The target was ribonuclease H from a Patescibacteria bacterium.

Target sequence: MKNNIIAFTDGSSLGNPGLGGWGAVVVFGSDKVLEIGGREQKTTNNRMELTAAIEALRAMDDTRGDIEIRTDSQYVKNGITKWVYGWQQKDWKTATKESVWNRDLWEILVEEEKNRKRFGDVLWQYVAGHIGHAGNERADVIAVAFAKKGSETLFNGAVSDYKIDLSKKVNTKISAELLEKKARAKQKAYSYLSLVDGILKRHTVWAECEARVKNKKAKFRKTISMKDEKNILDEWGVSFEDQ

Starting binder sequence: MDDDAEVASSIALSKGYQLAVYVYPDGTYKIYIVKPDGKKVEVKYKDLPKRLKKFVESVAKRYNLKIVD

Here is the predicted structure of the unmutated complex.
């Protein structure tokens, strides 16, 4: 098996704002586990979730391998995979010209993800709650302990010495999404879709799609089949019939 | 343990040791090796191995600290 890295991240706050903590469990294949965590006296849950993700990526350093970041924060997942692209193009302003919250942390996270992609693919995975997800349950324990007590005993050692069974339920799902991402990357394009200022176009050549979306507020996607194209258009909430 | 710190960030070391970075309201920071029994020994950034320097740098970046050493 390849040396895949799995990070389980969690952030918590006792108020909004208030005392907060964050935790991460980073598993380097079948080799070792590294725990990290911290506290902040006046913060929010979203800031702690972002901090956990940032520190998890930093903890992987230059280690080669594909990674999966498992978070129970839709804010983190949606931000890094969807929203940050538009925010950068609008100089970090919302549609109402308000400054995007947590820009300082978002800029750090984007840069850390970019650097991480030099060493392998990055998959962001939303995990609803903690039940059945031993790694996220542990990350939550770390986060809460730092928020409430300011410290926690942290592990760094061989997987064989780790007292938490990380294989439970979680490992059977880890490779499926990553394998699908890699398989899609290898597949020949059926089409390229671009959505610029609400106007949808289909391209057969990437260069045409790229030229349309470059330096613009836009959505674009490689598709691998007619069915895949329809699914992506449904996700975007648009159709060629409505153009 | 450090009532005055606004921020604490910790990374596990072997055998239950930790590196902890504490950030204070005046914008200064301290770095400790924390033993399994909770006792702390202050260390300097310049004396850390590369990986631990990167951890301190990550904290400094998040809280806009100037590393001095």
């Amino acid at each position: 098996m390849k040396n895949n890295i799995i990070a389980f991240t969690d952030g918590s706050s006792l108020g909004n704002p208030g005392l907060g903590g964050w935790g991460a469990v980073v598993v380097f294949g079948s080799d070792k586990v590294l725990e990290i965590g911290g506290r902040e006296q006046k913060t929010t849950n979203n800031r702690m979730e972002l901090t956990a993700a940032i520190e998890a990526l930093r903890a992987m350093d230059d280690t080669r391998g594909d990674i999966e970041i498992r978070t129970d924060s839709q804010y983190v997942k949606n931000g890094i995979t969807k929203w940050v692209y538009g925010w950068q193009q609008k100089d970090w302003k919302t549609a109402t010209k308000e400054s995007v919250w947590n820009r300082d942390l978002w800029e750090i996270l984007v840069e850390e993800e970019k650097n991480r992609k030099r060493f392998g693919d990055v998959l962001w995975q939303y995990v609803a709650g903690h039940i059945g997800h031993a790694g996220n349950e542990r990350a939550d324990v770390i986060a809460v302990a730092f928020a409430k007590k300011g410290s926690e005993t942290l592990f760094n050692g061989a997987v064989s010495d780790y007292k938490i069974d990380l294989s439970k339920k979680v490992n059977t799902k880890i490779s499926a999404e990553l394998l699908e991402k890699k398989a899609r990357a290898k597949q020949k394009a059926y089409s390229y879709l671009s959505l610029v200022d609400g106007i949808l176009k289909r391209h057969t050549v990437w260069a045409e799609c790229e030229a349309r979306v470059k330096n613009k507020k836009a959505k674009f996607r490689k598709t691998i089949s007619m069915k895949d194209e329809k699914n992506i258009l449904d996700e975007w909430g648009v159709s060629f019939e409505d153009q | 343990m450090d009532d005055d710190a606004e921020v604490a960030s910790s990374i596990a070391l072997s055998k239950g040791y930790q590196l902890a970075v504490y950030v204070y309201p005046d914008g200064t920071y301290k770095i400790y090796i924390v033993k399994p029994d909770g006792k702390k020994v202050e260390v300097k950034y310049k004396d850390l191995p590369k990986r631990l320097k990167k951890f301190v740098e990550s904290v400094a970046k998040r809280y806009n600290l100037k590393i001095v050493d």

All structures and binding outcomes described here were computational predictions, and none was measured experimentally.

## Variant 1: S10K+R51K

The paired substitutions S10K+R51K made the modelled interaction much weaker than that of the parent, the best design up to that point and here the starting binder. In the parent, Ser10 of the binder's first strand formed a backbone hydrogen bond with target Gly37 and rested against target Phe146. Binder Arg51, in the helix, only grazed target Asp61. The variant could not be placed on the target with confidence. A long, charged lysine may have fitted poorly beside Phe146, but the effects of the two substitutions could not be separated.

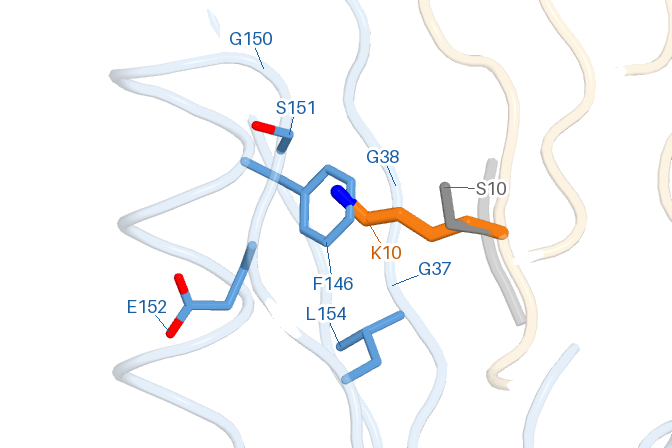
S10K is shown with the variant overlaid on the parent's pose near target Gly37, Gly38 and Phe146, with the old side chain in gray, the new one in orange and target residues in blue. Here and below, any dashes link polar atoms that lie close in one sampled model; the text follows the consensus of the predictions, so the two can differ.

## Variant 2: Q18V

Q18V was predicted to weaken binding. Gln18, on the binder's second strand, had hydrogen-bonded to the backbone of target Glu152 and packed against Leu154 in the same target loop. Valine lost the hydrogen bond and kept only marginal contact with Leu154. Although hydrophobic, it was probably too short to pack well there, and it had no polar group to offer the loop backbone.

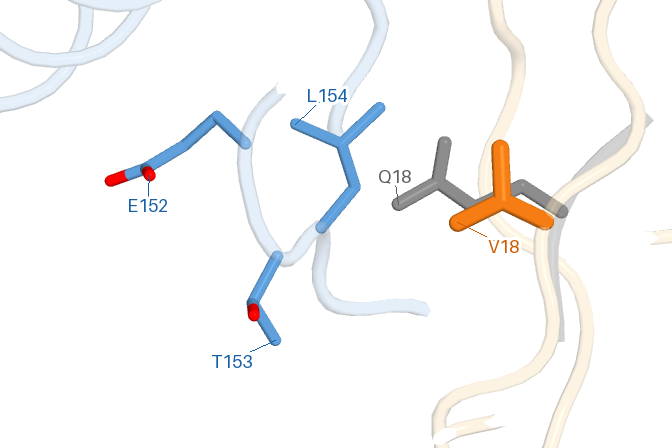
Q18V is shown beside target Glu152, Thr153 and Leu154.

## Variant 3: A12R

With A12R, the modelled interface deteriorated sharply. Ala12, in the binder's first strand, had made backbone hydrogen bonds with target Glu35 and Asn156 while nestling against Leu154, Phe155 and Asn156. No reliable bound arrangement emerged for the variant. A site that enclosed a methyl group so closely probably had no room for arginine without displacing the strand.

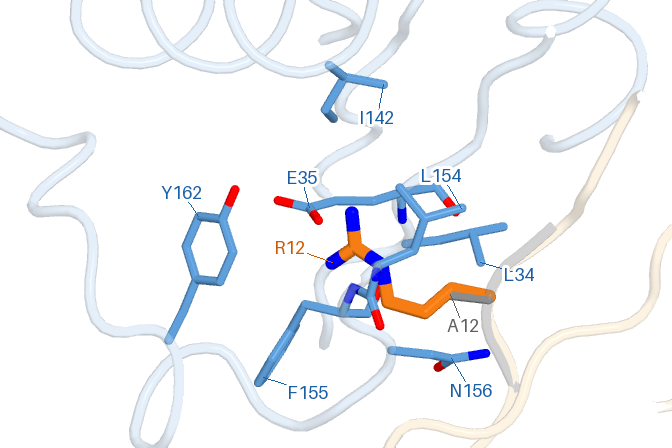
A12R is shown with the variant overlaid on the parent's pose, among target residues including Glu35, Leu154, Phe155 and Asn156.

## Variant 4: D4N

The modelled interaction became stronger with D4N, and this variant became the parent. Neither aspartate nor asparagine at this position in the binder's N-terminal loop made a persistent contact with the target. The only new feature was that binder Arg62 lay close to target Arg58, a pairing of like charges that would not be expected to help. Removing a negative charge may have acted indirectly, but the contacts did not account for the gain.

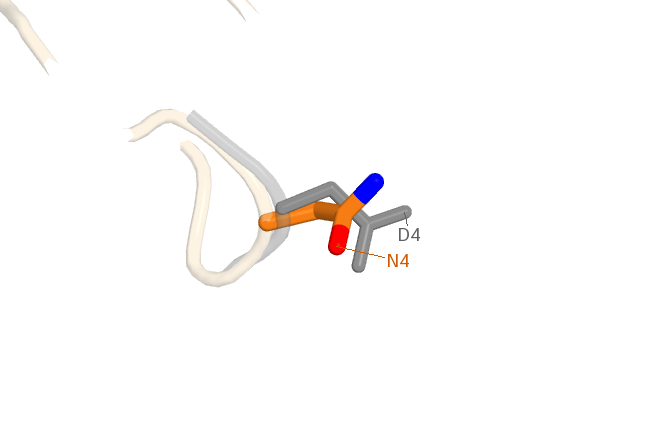
D4N is shown with no target residue close enough to be drawn.

## Variant 5: G27K

G27K left the predicted strength of binding essentially unchanged, and the D4N parent was retained. Position 27, in the binder's third strand, had no lasting contact with the target as either glycine or lysine. The binder adopted a different pose in the model, but the added positive charge brought no evident advantage.

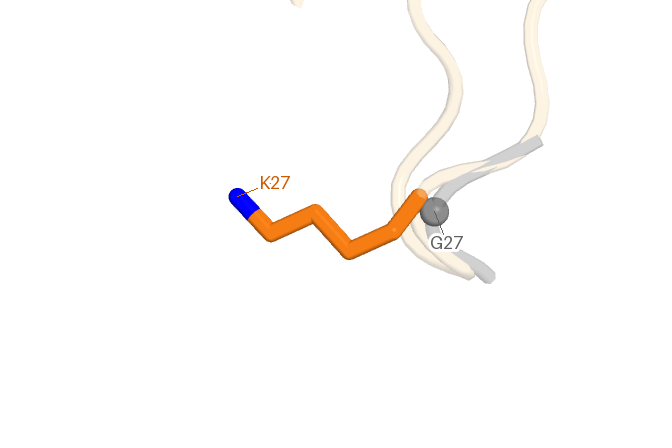
G27K is shown with the parent overlaid on the new pose and no target residue within drawing distance.

## Variant 6: S58Q+Y63H

The S58Q+Y63H variant was far inferior to the parent by the score. In the parent's helix, Ser58 hydrogen-bonded to target Glu55 and Arg58, and Tyr63 both hydrogen-bonded to and packed against target Glu40. Glutamine kept the packing and a backbone hydrogen bond with target Arg58 but lost the side-chain hydrogen bonds, while histidine scarcely reached Glu40.

Nearby, binder Lys61 moved away from target Arg58 and lost its packing on target Ile108. Binder Arg62 gained a salt bridge with target Glu40 but no longer packed on Glu55. These changes suggested that the helix had settled less snugly, although neither substitution could be singled out.

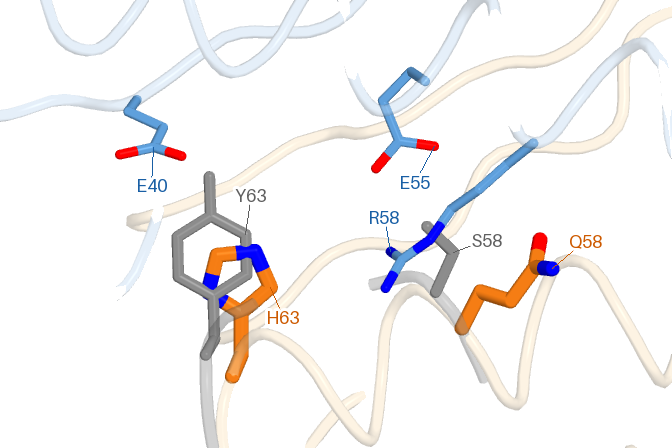
S58Q+Y63H is shown with target Glu40, Glu55 and Arg58.

## Variant 7: F55K

F55K was predicted to weaken binding substantially. Phe55, in the binder's helix, had made only glancing contact with target Glu55. Lysine formed a salt bridge with that glutamate, and binder Arg62 formed another with target Glu40. However, binder Ser58 lost its backbone hydrogen bond to target Arg58, and binder Lys61 drew away from target Arg58 and Ile108. The phenylalanine may have helped to position the helix within the binder, a role for which new charge pairs did not compensate.

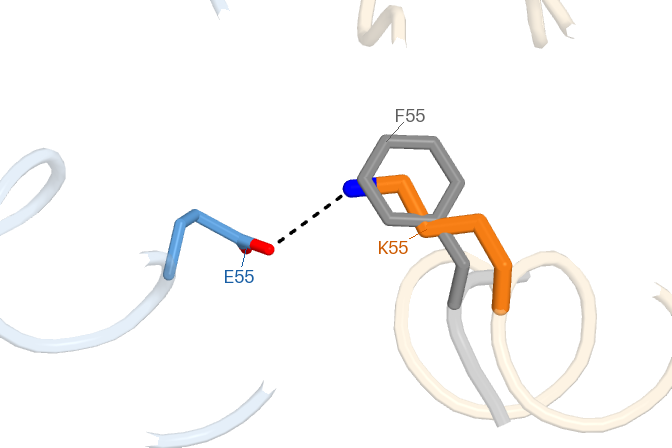
F55K is shown next to target Glu55.

## Variant 8: E6A+Q18K

Combining E6A+Q18K caused a large deterioration of the modelled interface, and the binder's position became uncertain. In the parent, Glu6 of the first strand shared a backbone hydrogen bond with target Gln41, and binder Gln18 engaged target Glu152 and Leu154. Alanine could in principle have kept the backbone bond, whereas lysine lacked the amide with which glutamine had met the target loop. That made Q18K a plausible contributor, but its effect was not isolated.

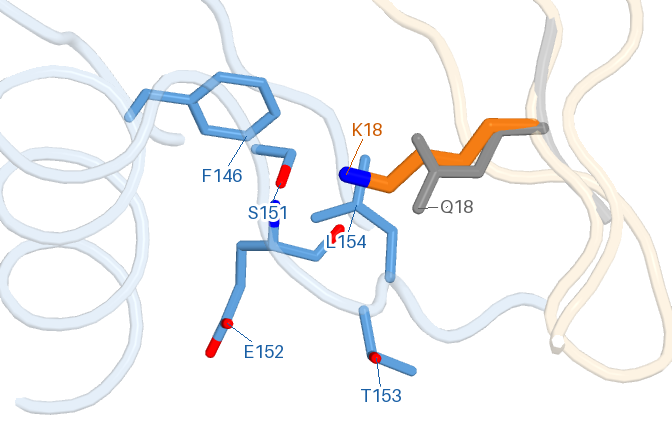
Q18K is shown with the variant overlaid on the parent's pose, near target Phe146 and the loop from Ser151 to Leu154.

## Variant 9: Q18R

Q18R alone also made the modelled interaction much weaker. Arginine brushed target Ser151, Glu152 and Leu154 without reproducing glutamine's hydrogen bond or packing, and it formed no salt bridge with Glu152. Binder Lys61 also lost its packing on target Ile108. Together with Q18V, this suggested that the loop favored a side chain of suitable length to bond with its backbone, and that charge complementarity was not enough.

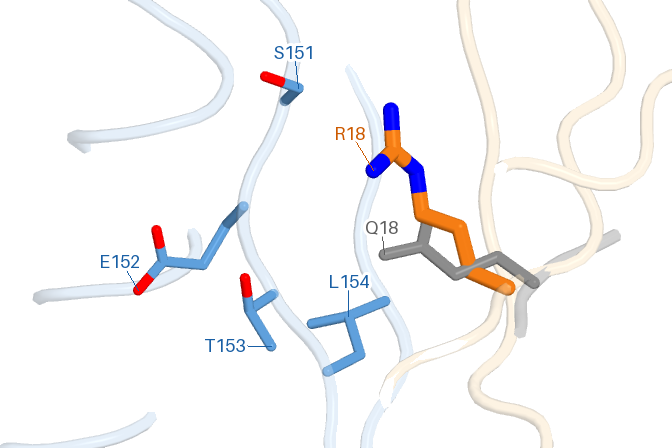
Q18R is shown beside target Ser151, Glu152, Thr153 and Leu154.

## Variant 10: S58L+Y63F

By the score, S58L+Y63F was markedly inferior to the parent. Both substitutions removed a hydroxyl group from the binder's helix. Leu58 still packed on target Arg58 and Phe63 on target Glu40, but all the hydrogen bonds made by Ser58 and Tyr63 were gone. As in variant 6, binder Lys61 withdrew from target Arg58 and Ile108, and binder Arg62 exchanged packing on target Glu55 for a salt bridge with Glu40. Nonpolar packing seemed a poor replacement for hydrogen bonds on this charged surface, though each substitution's share remained unknown.

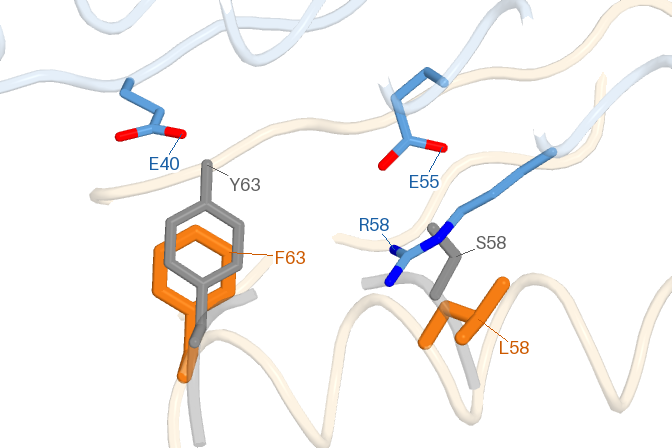
S58L+Y63F is shown against target Glu40, Glu55 and Arg58.

## Variant 11: S10P

Predicted binding weakened greatly with S10P, which yielded no dependable model of the complex. Binder Ser10 had paired through its backbone with target Gly37 and packed on Phe146. Proline has no backbone NH to donate and restricts the conformation of a strand, so it probably disrupted the pairing between the two proteins.

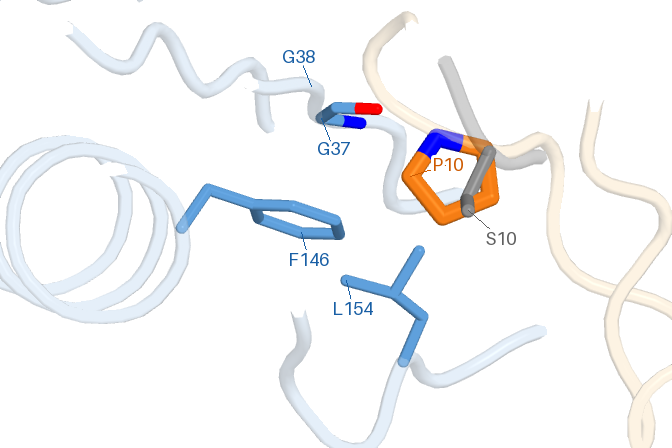
S10P is shown with the variant overlaid on the parent's pose, near target Gly37, Gly38, Phe146 and Leu154.

## Variant 12: S58R

The modelled interface deteriorated severely with S58R. Binder Ser58 had hydrogen-bonded to target Glu55 and Arg58. The new arginine formed salt bridges with target Glu40 and Glu55 and packed on Ile108, but it lay near the like-charged target Arg58, and the binder took up a different pose. All three replacements tried at this position were larger than serine and occurred in inferior variants, consistent with a site suited to a small hydrogen-bonding residue.

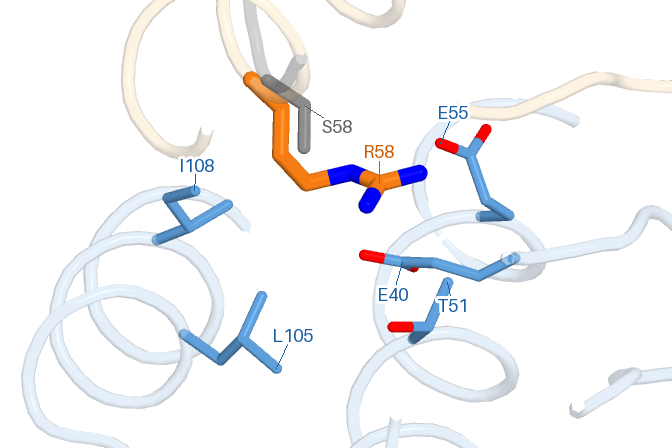
S58R is shown with the parent overlaid on the new pose, among target Glu40, Thr51, Glu55, Leu105 and Ile108.

## Variant 13: A12L+K54H

A12L+K54H gave a far weaker modelled interaction, with no well-defined binding pose. Leucine introduced bulk where binder Ala12 had fitted against target Leu154, Phe155 and Asn156. In the binder's helix, the shorter and largely neutral histidine replaced Lys54, which had packed on target Asp61 and formed a salt bridge with it. Crowding at position 12 would agree with the result for A12R, but loss of the charge pair could also have contributed.

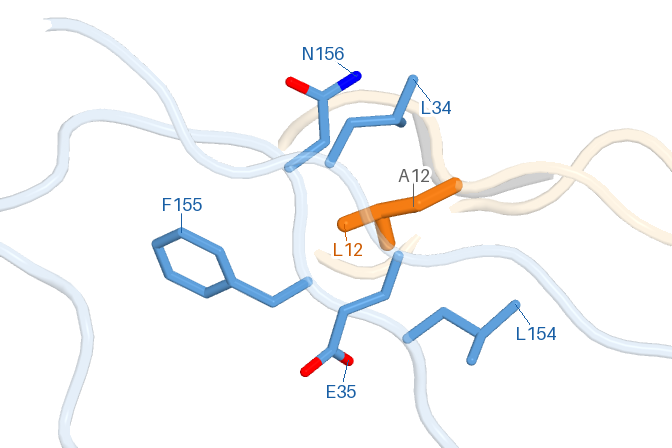
A12L is shown with the variant overlaid on the parent's pose, beside target Leu34, Glu35, Leu154, Phe155 and Asn156.

## Variant 14: Y17E

Y17E was predicted to strengthen binding and was carried forward with D4N in the new parent. Position 17 lay in the binder's second strand, next to Gln18, and neither tyrosine nor glutamate contacted the target consistently. An effect on the binder's own conformation or charge distribution was possible, but the contacts offered no explanation.

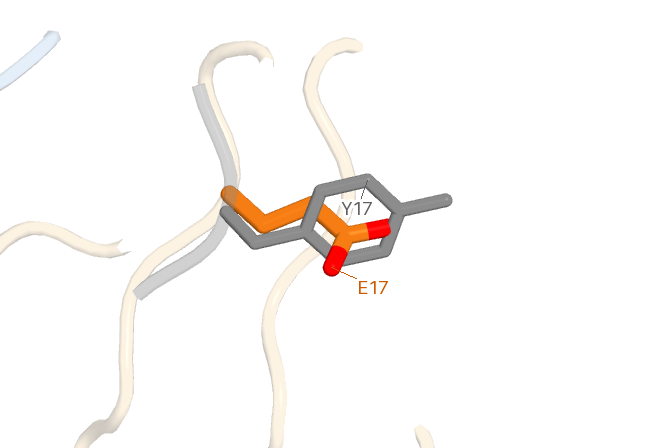
Y17E is shown without target residues, as none lay close enough to be drawn.

## Variant 15: E6D+A12G

With E6D+A12G, the modelled interface improved, and both substitutions joined D4N and Y17E in the parent. Binder Glu6 had paired with target Gln41 through its backbone. Asp6 hydrogen-bonded to the Gln41 backbone and packed on target Glu40, despite their like charges. Binder Gly12 gave up alanine's packing on target Leu154, Phe155 and Asn156 but preserved the backbone hydrogen bonds with Glu35 and Asn156.

In the helix, binder Lys61 gained a salt bridge with target Glu112, and binder Ser58 lost a hydrogen bond to target Arg58. The smaller residues may have let the strand sit more comfortably, but the gain could not be assigned to either alone.

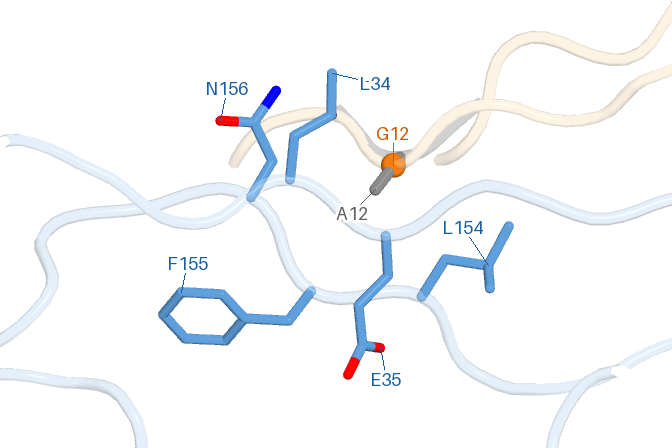
A12G is shown with target Leu34, Glu35, Leu154, Phe155 and Asn156.

## Variant 16: R51Q

The R51Q variant was much inferior by the score and could not be confidently positioned on the target. In the parent, Arg51 of the binder's helix lay near target Lys32, so removing its positive charge might have been expected to relieve repulsion. The contacts did not explain the loss. Because R51K had also been part of a much weaker modelled complex, arginine may have served a structural role that neither replacement filled.

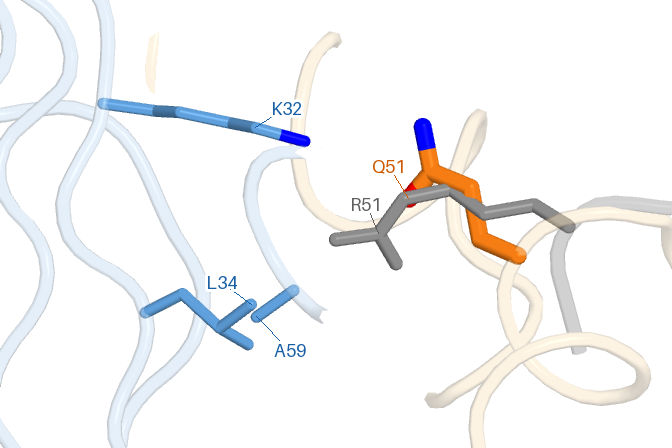
R51Q is shown with the variant overlaid on the parent's pose, near target Lys32, Leu34 and Ala59.

## Resulting design and target preferences

The best design overall was variant 15, carrying D4N+E6D+A12G+Y17E. Its interface was modelled with confidence, and it was far superior to the starting binder by the score.

Final binder sequence: MDDNADVASSIGLSKGEQLAVYVYPDGTYKIYIVKPDGKKVEVKYKDLPKRLKKFVESVAKRYNLKIVD

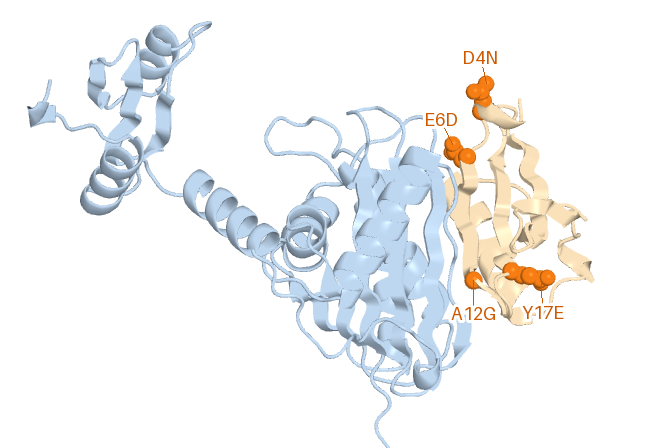
The whole final complex is shown with the target in pale blue, the binder in pale orange and the side chains that differ from the start as orange spheres.

The predictions favored a binder strand that paired with target Glu35, Gly37 and Arg39 through the backbones of Gly12, Ser10 and Val7. Binder Ile11 added hydrophobic packing on target Leu34 and Ile36, and Asp6 bonded to the target backbone at Gln41. Small residues suited positions 10 and 12, with serine against target Phe146 and glycine or alanine beside target Leu154 to Asn156. At position 18, glutamine best matched the target loop at Glu152 and Leu154.

On the binder's helix, the favored arrangement combined hydroxyl groups with long basic side chains. Ser58 and Tyr63 hydrogen-bonded to target Glu55 and Glu40, respectively. Lys54 paired with target Asp61, Lys61 with target Glu111 and Glu112 while packing on Ile108, and Arg62 with target Glu40 and Glu55. Binder Arg51 and Phe55 appeared worth keeping despite little direct contact, and Asn4 and Glu17 were favored for reasons the contacts did not reveal.

The predictions argued against proline in the pairing strand, bulky residues at positions 12 and 58, and replacement of Gln18 or the helix hydroxyl groups. They also disfavored adding salt bridges at the expense of the helix's existing fit.